Mutating a nanobody against a bacterial RNA-binding protein

The target was an RNA-binding protein from unclassified Candidatus Omnitrophota, or possibly one domain of it: MKKKATPISEVLKSVFTELENRKLSSQEEIEGLWKSLVGEAGFKHSRPKSLKKNVLTVSVDSSTWMQELAMRKRQLLKGLKRDLGKDRISEIQFRIGEF

The starting nanobody, numbered sequentially like the target, was: QVQLVESGGGLVQAGGSLRLSCGASGTTVSRYFMGWYRQASGKQRELVASIARSGIIGYADSVKGRFTISRDNAKNTVYLQMNSLKPEDTAVYYCKAHLWGSSGDIYYWGQGTQVTVSS

This is the structural model for those sequences.
């Protein structure tokens, strides 16, 4: 029984696509957690951008919202630690920036 | 050893409903951040619904109000109830379990179940 031959270019594309899907970052998952913690209004004005060396960097689009979220930093960090693990995240850093 | 198996996909008319199940073996779903992803032909895989270890639930804006994620720890299963289905919901749906860790994350993917919504 013979199987239909697949061009090498199609096989390589399929392998690279699957490798990318297996490496799918946790960015959307962290965004979802963040949205739940800050609410719809907070999510319109802030976005997590990276989690490196246990620091979550969050872009915020105004100084007013940065002040609002900074006042809640300990509460937000406690919520993140509950779901990510306290060894995975130790600090939130807010930056003014577009997203 | 750890295995996730999705089921419940199929062909349904627009406006209809489907319930997807993700059964786990070799582990317990409550240990994980559980997510439902979907991938339409030619598109990147996207997260549509999630339930965190603590029970915090999140939804993509495109499905909010129509889809409901839930977790039944006794049955070791995560569900995605999909109501008011639209043709743009057509995709392969995947279950993902994500275990966060200090020296690296571990995650498992199911093999996927096809959902096709006809107009």
């Amino acid at each position: 029984m013979k199987k239909k031959a697949t061009p090498i270019s199609e096989v390589l594309k399929s392998v690279f696509t699957e490798l990318e899907n297996r490496k799918l970052s946790s960015q959307e998952e962290i965004e979802g957690l963040w949205k739940s913690l800050v609410g719809e209004a907070g999510f319109k004005h802030s976005r997590p951008k990276s989690l490196k060396k246990n620091v979550l960097t969050v872009s915020v689009d105004s100084s007013t919202w940065m002040q609002e979220l900074a006042m809640r930093k300990r509460q937000l960090l406690k919520g993140l630690k509950r779901d990510l693990g306290k060894d995975r995240i130790s600090e939130i850093q807010f930056r003014i920036g577009e997203f | 050893q750890v295995q996730l198996v999705e089921s419940g996909g199929g062909l349904v008319q627009a406006g209809g409903s489907l319930r997807l199940s993700c059964g786990a073996s070799g582990t317990t779903v409550s240990r994980y951040f559980m997510g439902w992803y979907r991938q339409a032909s030619g598109k990147q895989r996207e997260l549509v619904a999630s339930i965190a270890r603590s029970g915090i639930i999140g939804y993509a804006d495109s499905v909010k109000g129509r889809f409901t994620i839930s977790r039944d720890n006794a049955k070791n299963t995560v569900y995605l109830q999909m109501n008011s289905l639209k043709p743009e919901d057509t995709a392969v749906y995947y279950c993902k379990a994500h275990l966060w860790g200090s020296s690296g994350d571990i995650y498992y993917w199911g093999q996927g179940t096809q959902v096709t919504v006809s107009s």

All structures and binding outcomes here were computed, and none was measured in the laboratory.

The first mutant, Trp100Arg, replaced a CDR3 ring that packed against the target's Ser26, Ile30 and Leu84. It was predicted to destabilize the complex severely. No reliable binding mode emerged, probably because a flexible, charged side chain could not cover this largely nonpolar patch as the indole had.

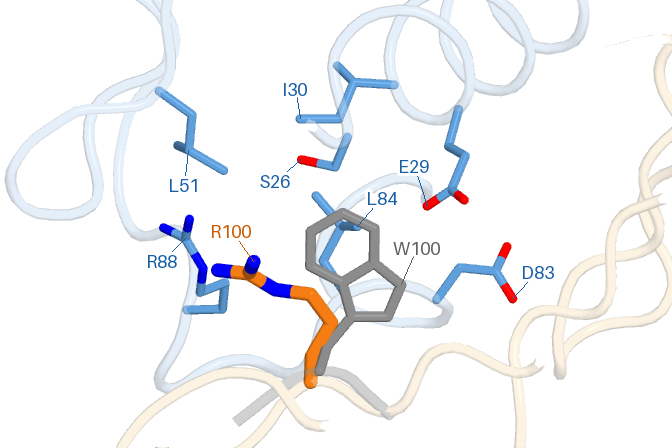
Trp100Arg laid onto the earlier pose near Ser26, Ile30 and Leu84, with the old side chain gray, the new one orange and target residues blue. Here and below, any dashes link polar atoms that lie close in one sampled model; only those that persist from model to model count as bonds in the text.

Arg53Tyr changed a CDR2 residue that hydrogen-bonded with the target's Asp83, using main-chain atoms on both sides. The predicted destabilization was large, and the nanobody could not be placed with confidence. A rigid ring may have suited this polar spot less well than a flexible, positive side chain.

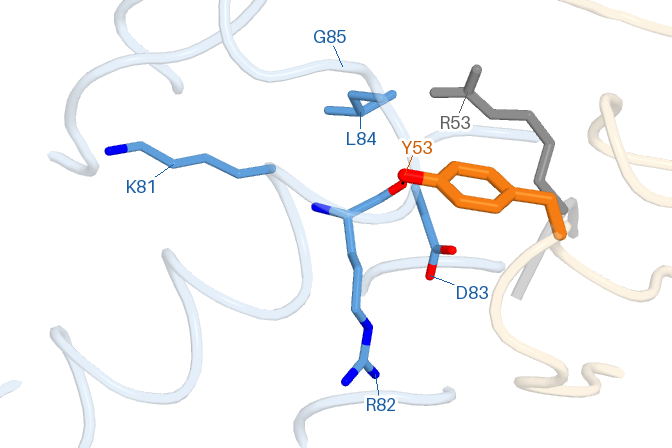
Arg53Tyr beside the target's Arg82 and Asp83.

In CDR1, Phe33 lay against the target's helical residues Glu29 and Leu33. Phe33Asn was predicted to weaken the complex greatly. It gave no dependable pose, plausibly because a small amide could not replace the broad face of the ring.

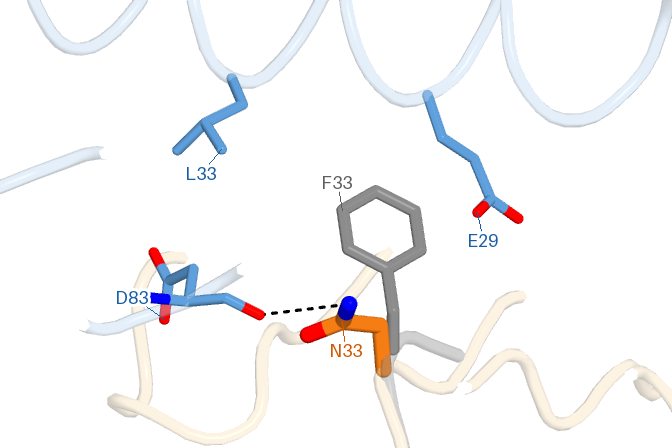
Phe33Asn with the target's Glu29, Leu33 and Asp83.

Phe33Arg put a positive charge in place of the same ring beside Glu29 and Leu33. This too was predicted to be strongly destabilizing, and the docking was again uncertain. The nearby carboxylate was evidently no guarantee of a useful salt bridge, and the ring's shape probably mattered more.

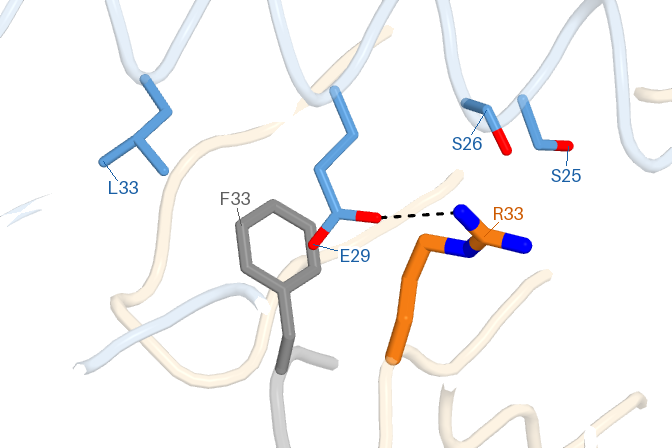
Phe33Arg near the target's Ser26, Glu29 and Leu33.

Ser54Ile altered a CDR2 serine that touched the target's Arg82 and hydrogen-bonded to Asp83 through both hydroxyl and backbone. A large loss of stability was predicted, with no trustworthy pose. Isoleucine lacks the hydroxyl, and its branched bulk may also have crowded the backbone bond.

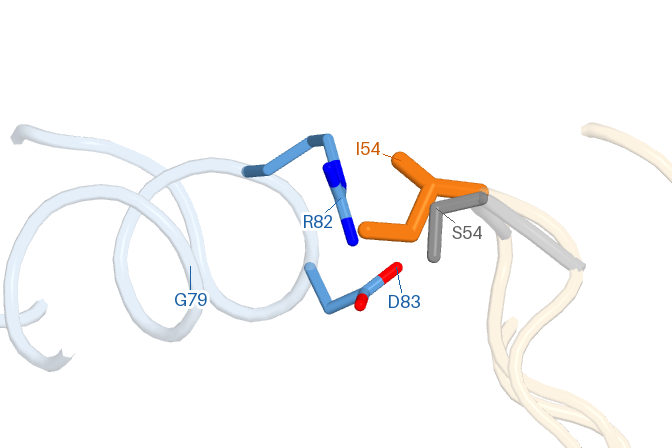
Ser54Ile laid onto the earlier pose beside the target's Arg82 and Asp83.

Further along CDR2, Ile56 only grazed the target's Ser36, Leu37 and Asp83. Ile56Asn was predicted to stabilize the complex and became the running best. The asparagine just brushed Ser36 and Asp83, while the binder's Arg53 lost its backbone hydrogen bond to Asp83. These contacts did not explain the gain, though a polar group may have suited the surroundings better.

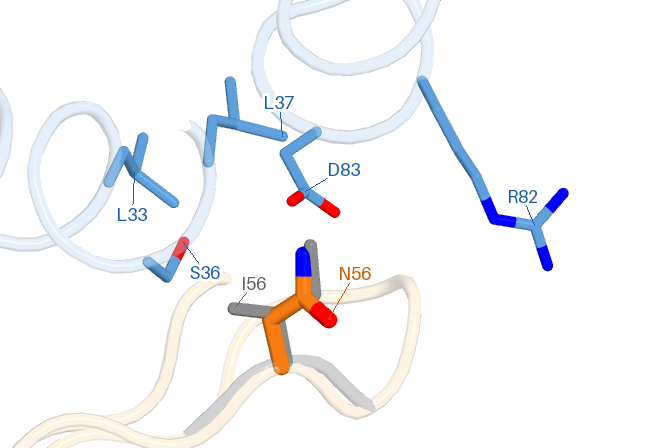
Ile56Asn near the target's Ser36, Leu37 and Asp83.

Ala52Trp enlarged a CDR2 residue that packed only against the target's Asp83. The complex was predicted to become much more stable, and this mutant, still carrying Asn56, took over as the running best. The indole reached Glu29 and Leu33 on one helix and Asp83 and Leu84 on another, apparently filling space that alanine had left empty. The binder's Trp100 gained packing on Ser26 and a hydrogen bond to Glu29, although Phe33 lost its contact with Leu33 and Tyr37 its packing on Glu29.

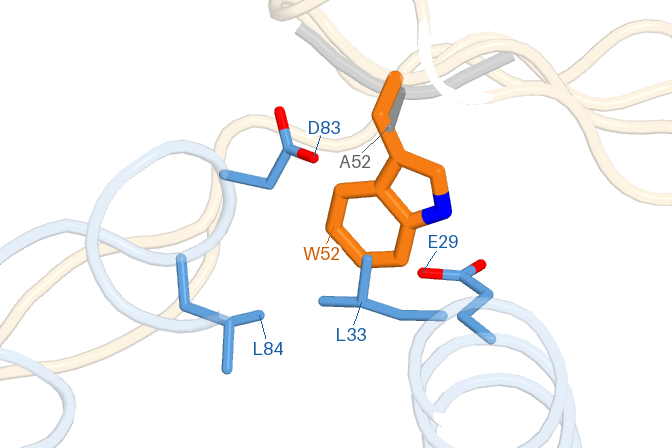
Ala52Trp among the target's Glu29, Leu33, Asp83 and Leu84.

Phe33 now packed only on the target's Glu29, and Phe33Ile exchanged it for a smaller hydrophobe. The mutation was predicted to destabilize the complex sharply. Isoleucine still touched Glu29, and the binder's Asn56 picked up Leu33, but Trp100 no longer packed on Glu29. Hydrophobicity alone seemed insufficient, perhaps because the flat ring also supported neighboring binder side chains.

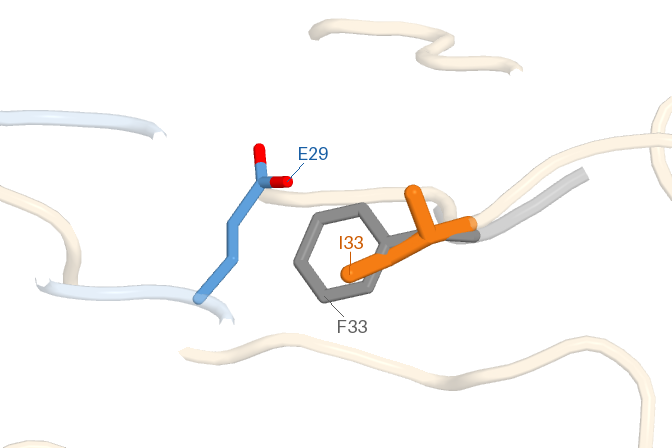
Phe33Ile against the target's Glu29.

Ile57His/Tyr107Gln combined a CDR2 mutation, where isoleucine skimmed the target's Ser36, with a CDR3 mutation, where tyrosine packed on and hydrogen-bonded to Arg22. Predicted stability was essentially unchanged, and neither was kept. His57 made no lasting contact, Gln107 bonded to Ser26 instead of Arg22, and Asn56 traded a hydrogen bond it had by then formed with Asp83 for one to Ser36. These exchanges may have roughly canceled.

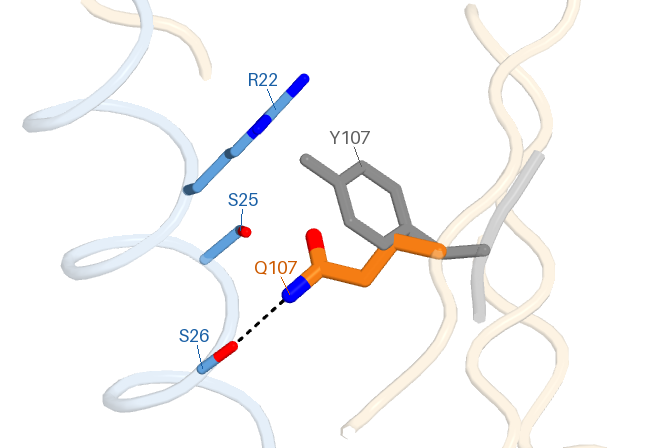
Tyr107Gln near the target's Arg22, Ser25 and Ser26.

Gly101Pro stiffened CDR3 at a residue in marginal contact with the target's Leu84 and Arg88. It was predicted to destabilize the complex. Proline retained only a faint touch on Arg88. With so little contact at stake, the cost may have come from restricting the backbone next to Trp100.

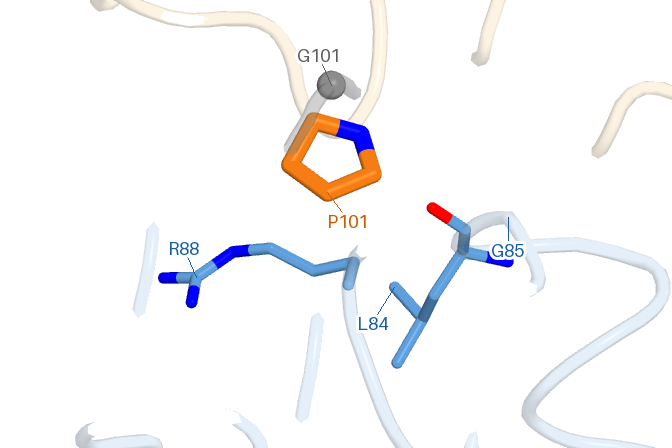
Gly101Pro near the target's Leu84, Gly85 and Arg88.

Phe33Tyr/Trp52Phe added a hydroxyl to the ring on the target's Glu29 and shrank the ring spanning Glu29, Leu33, Asp83 and Leu84. Together they were predicted to cost a great deal of stability. Tyr33 stayed on Glu29, but Phe52 reached only Leu33 and Asp83, and the binder's Trp100 lost its Ser26 packing and its hydrogen bond to Glu29. Poorer filling at position 52 was a plausible cause, although the two mutations could not be separated.

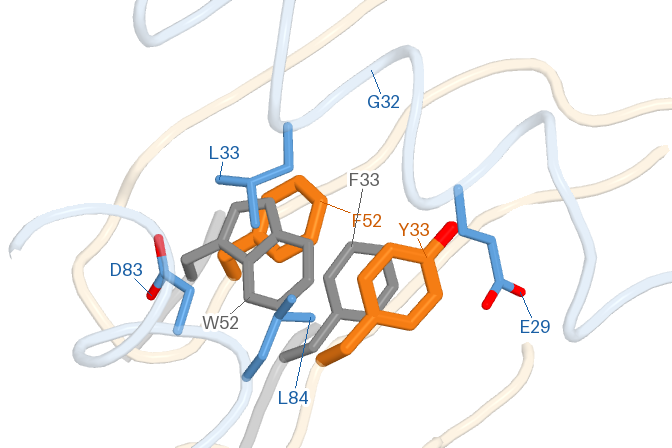
Phe33Tyr/Trp52Phe with the target's Glu29, Leu33, Asp83 and Leu84.

Tyr59Met replaced a CDR2 residue that scarcely reached the target's Lys35. The prediction showed no appreciable change in stability, so the tyrosine stayed. Methionine made no persistent contact, suggesting that this position contributed little.

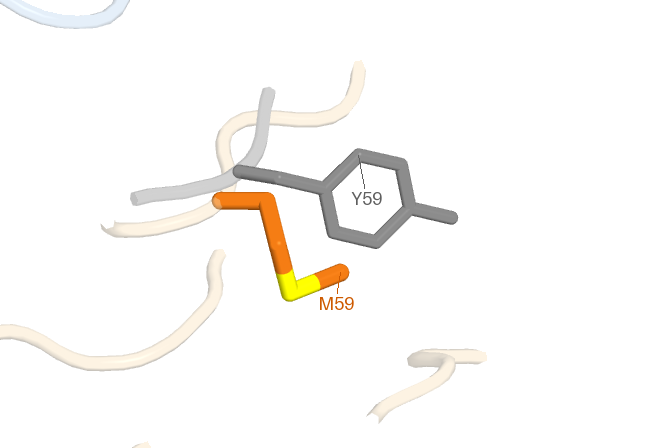
Tyr59Met, with no target residue close enough to be drawn.

In the running best, Arg53 hydrogen-bonded to the backbone of the target's Arg82 and packed on Asp83. Arg53Phe was predicted to make the complex less stable. The phenyl ring made only glancing contact with either residue and could not supply the hydrogen bond. As with tyrosine earlier, an aromatic ring seemed a poor substitute for arginine's reach and charge.

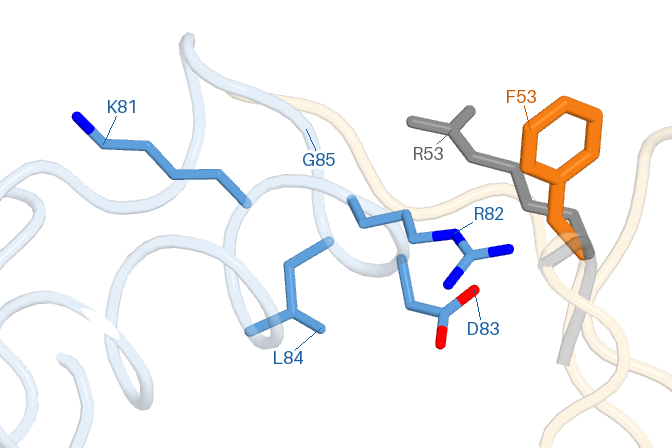
Arg53Phe beside the target's Arg82 and Asp83.

Trp100Glu replaced the indole that now packed on the target's Ser26, Glu29, Ile30 and Leu84 and hydrogen-bonded to Glu29. Destabilization was predicted. Glutamate kept only Leu84, and the nanobody shifted: Tyr37 and Lys96 lost contacts with Ser25, and His98 its packing on Glu29. New contacts from Tyr37 to Ser26 and from Asn56 to Leu33 and Ser36 did not compensate. Since both charges had now fared badly here, loss of the large ring was the likeliest common cause.

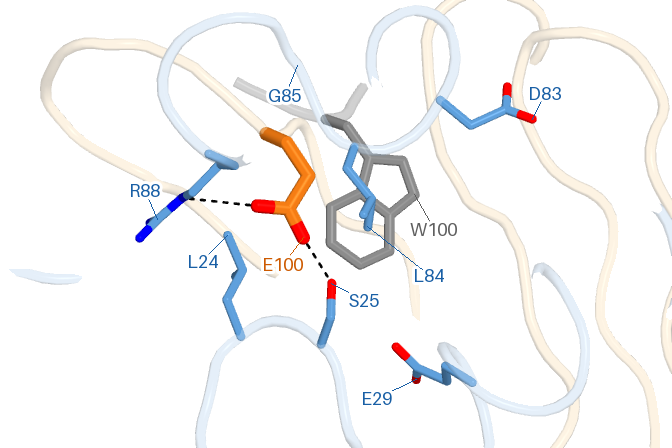
Trp100Glu near the target's Glu29, Leu84 and Arg88.

Ile57Leu rearranged the branching of a side chain in slight contact with the target's Ser36. The complex was predicted to be about as stable as before, and the mutation was not retained. Leucine touched Ser36 just as lightly, consistent with a tolerant position at the rim.

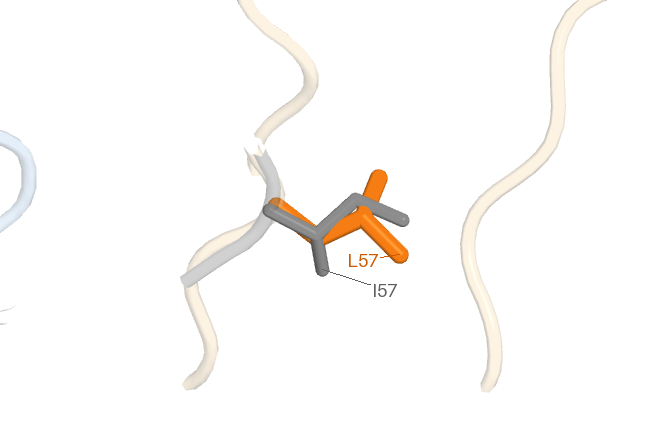
Ile57Leu, with no target residue near enough to be shown.

His98 in CDR3 both packed against the target's Glu29 and hydrogen-bonded to it. For His98Tyr the prediction was a severe destabilization. No convincing pose remained, possibly because the longer side chain put its hydroxyl beyond the spot from which the imidazole had reached the carboxylate.

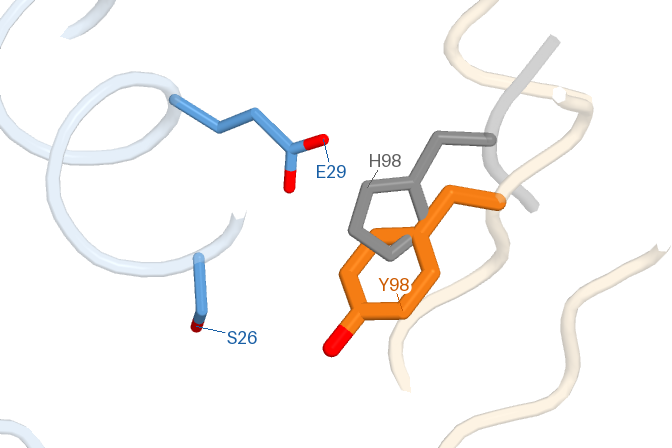
His98Tyr near the target's Ser26 and Glu29.

Asn56Thr/Tyr107Met changed the asparagine bonded to the target's Asp83 and the tyrosine that packed on and bonded to Arg22. The pair was predicted to stabilize the complex and became the running best. Thr56 preserved the hydrogen bond to Asp83, and Met107 kept the packing on Arg22 without the bond. The binder's Ser54 gained a hydrogen bond to Arg82, and the backbone of Asp105 gained one to Arg22. Both loops may have settled more favorably, but neither mutation could be credited alone.

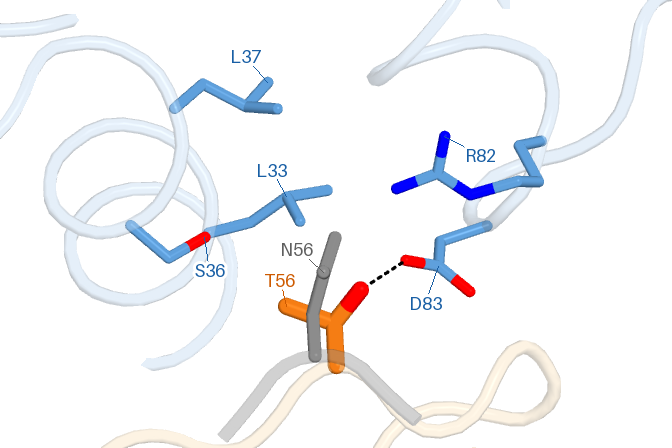
Asn56Thr near the target's Ser36, Arg82 and Asp83.

The best design overall thus carried Ala52Trp/Ile56Thr/Tyr107Met. It had a confidently modelled interface and was predicted to form a far more stable complex than the starting nanobody.

Its sequence was: QVQLVESGGGLVQAGGSLRLSCGASGTTVSRYFMGWYRQASGKQRELVASIWRSGTIGYADSVKGRFTISRDNAKNTVYLQMNSLKPEDTAVYYCKAHLWGSSGDIMYWGQGTQVTVSS

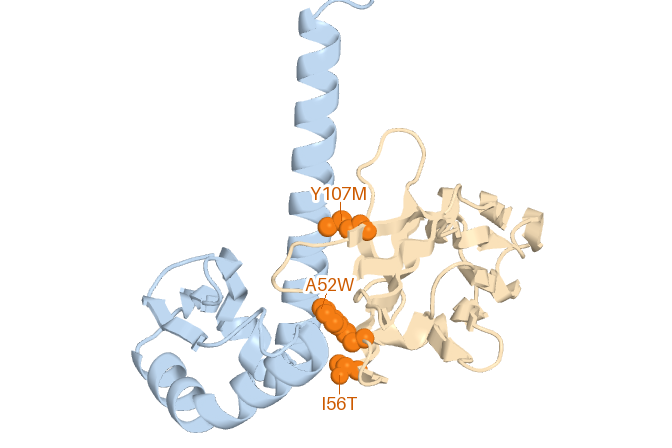
The whole final complex, with the target pale blue, the binder pale orange and side chains that differ from the start as orange spheres.

For this target, the predictions favored large aromatic side chains across the two helices bearing Glu29, Ile30 and Leu33 on one side and Asp83 and Leu84 on the other. Tryptophan served best at binder positions 52 and 100, and phenylalanine at 33. The target's Glu29 was the polar center, taking hydrogen bonds from Tyr37, His98 and Trp100 and a salt bridge from Lys96. Its Arg82 and Asp83 were best met by arginine at 53, serine at 54 and a small polar residue at 56. Around this core lay modelled salt bridges that no mutant tested, from the binder's Asp61, Lys64 and Asp105 to the target's Lys35, Glu40 and Arg88, respectively.

The predictions argued against charges at binder position 100, smaller or charged residues at 33, aromatic rings at 53, a bulky hydrophobe at 54, tyrosine at 98 and proline at 101. Positions 57 and 59 appeared tolerant but offered no gain, and 107 accepted alternatives to tyrosine in double mutants. The largest predicted gain from a single mutation came from extending a small interface side chain to span both helices while leaving the core's polar residues in place.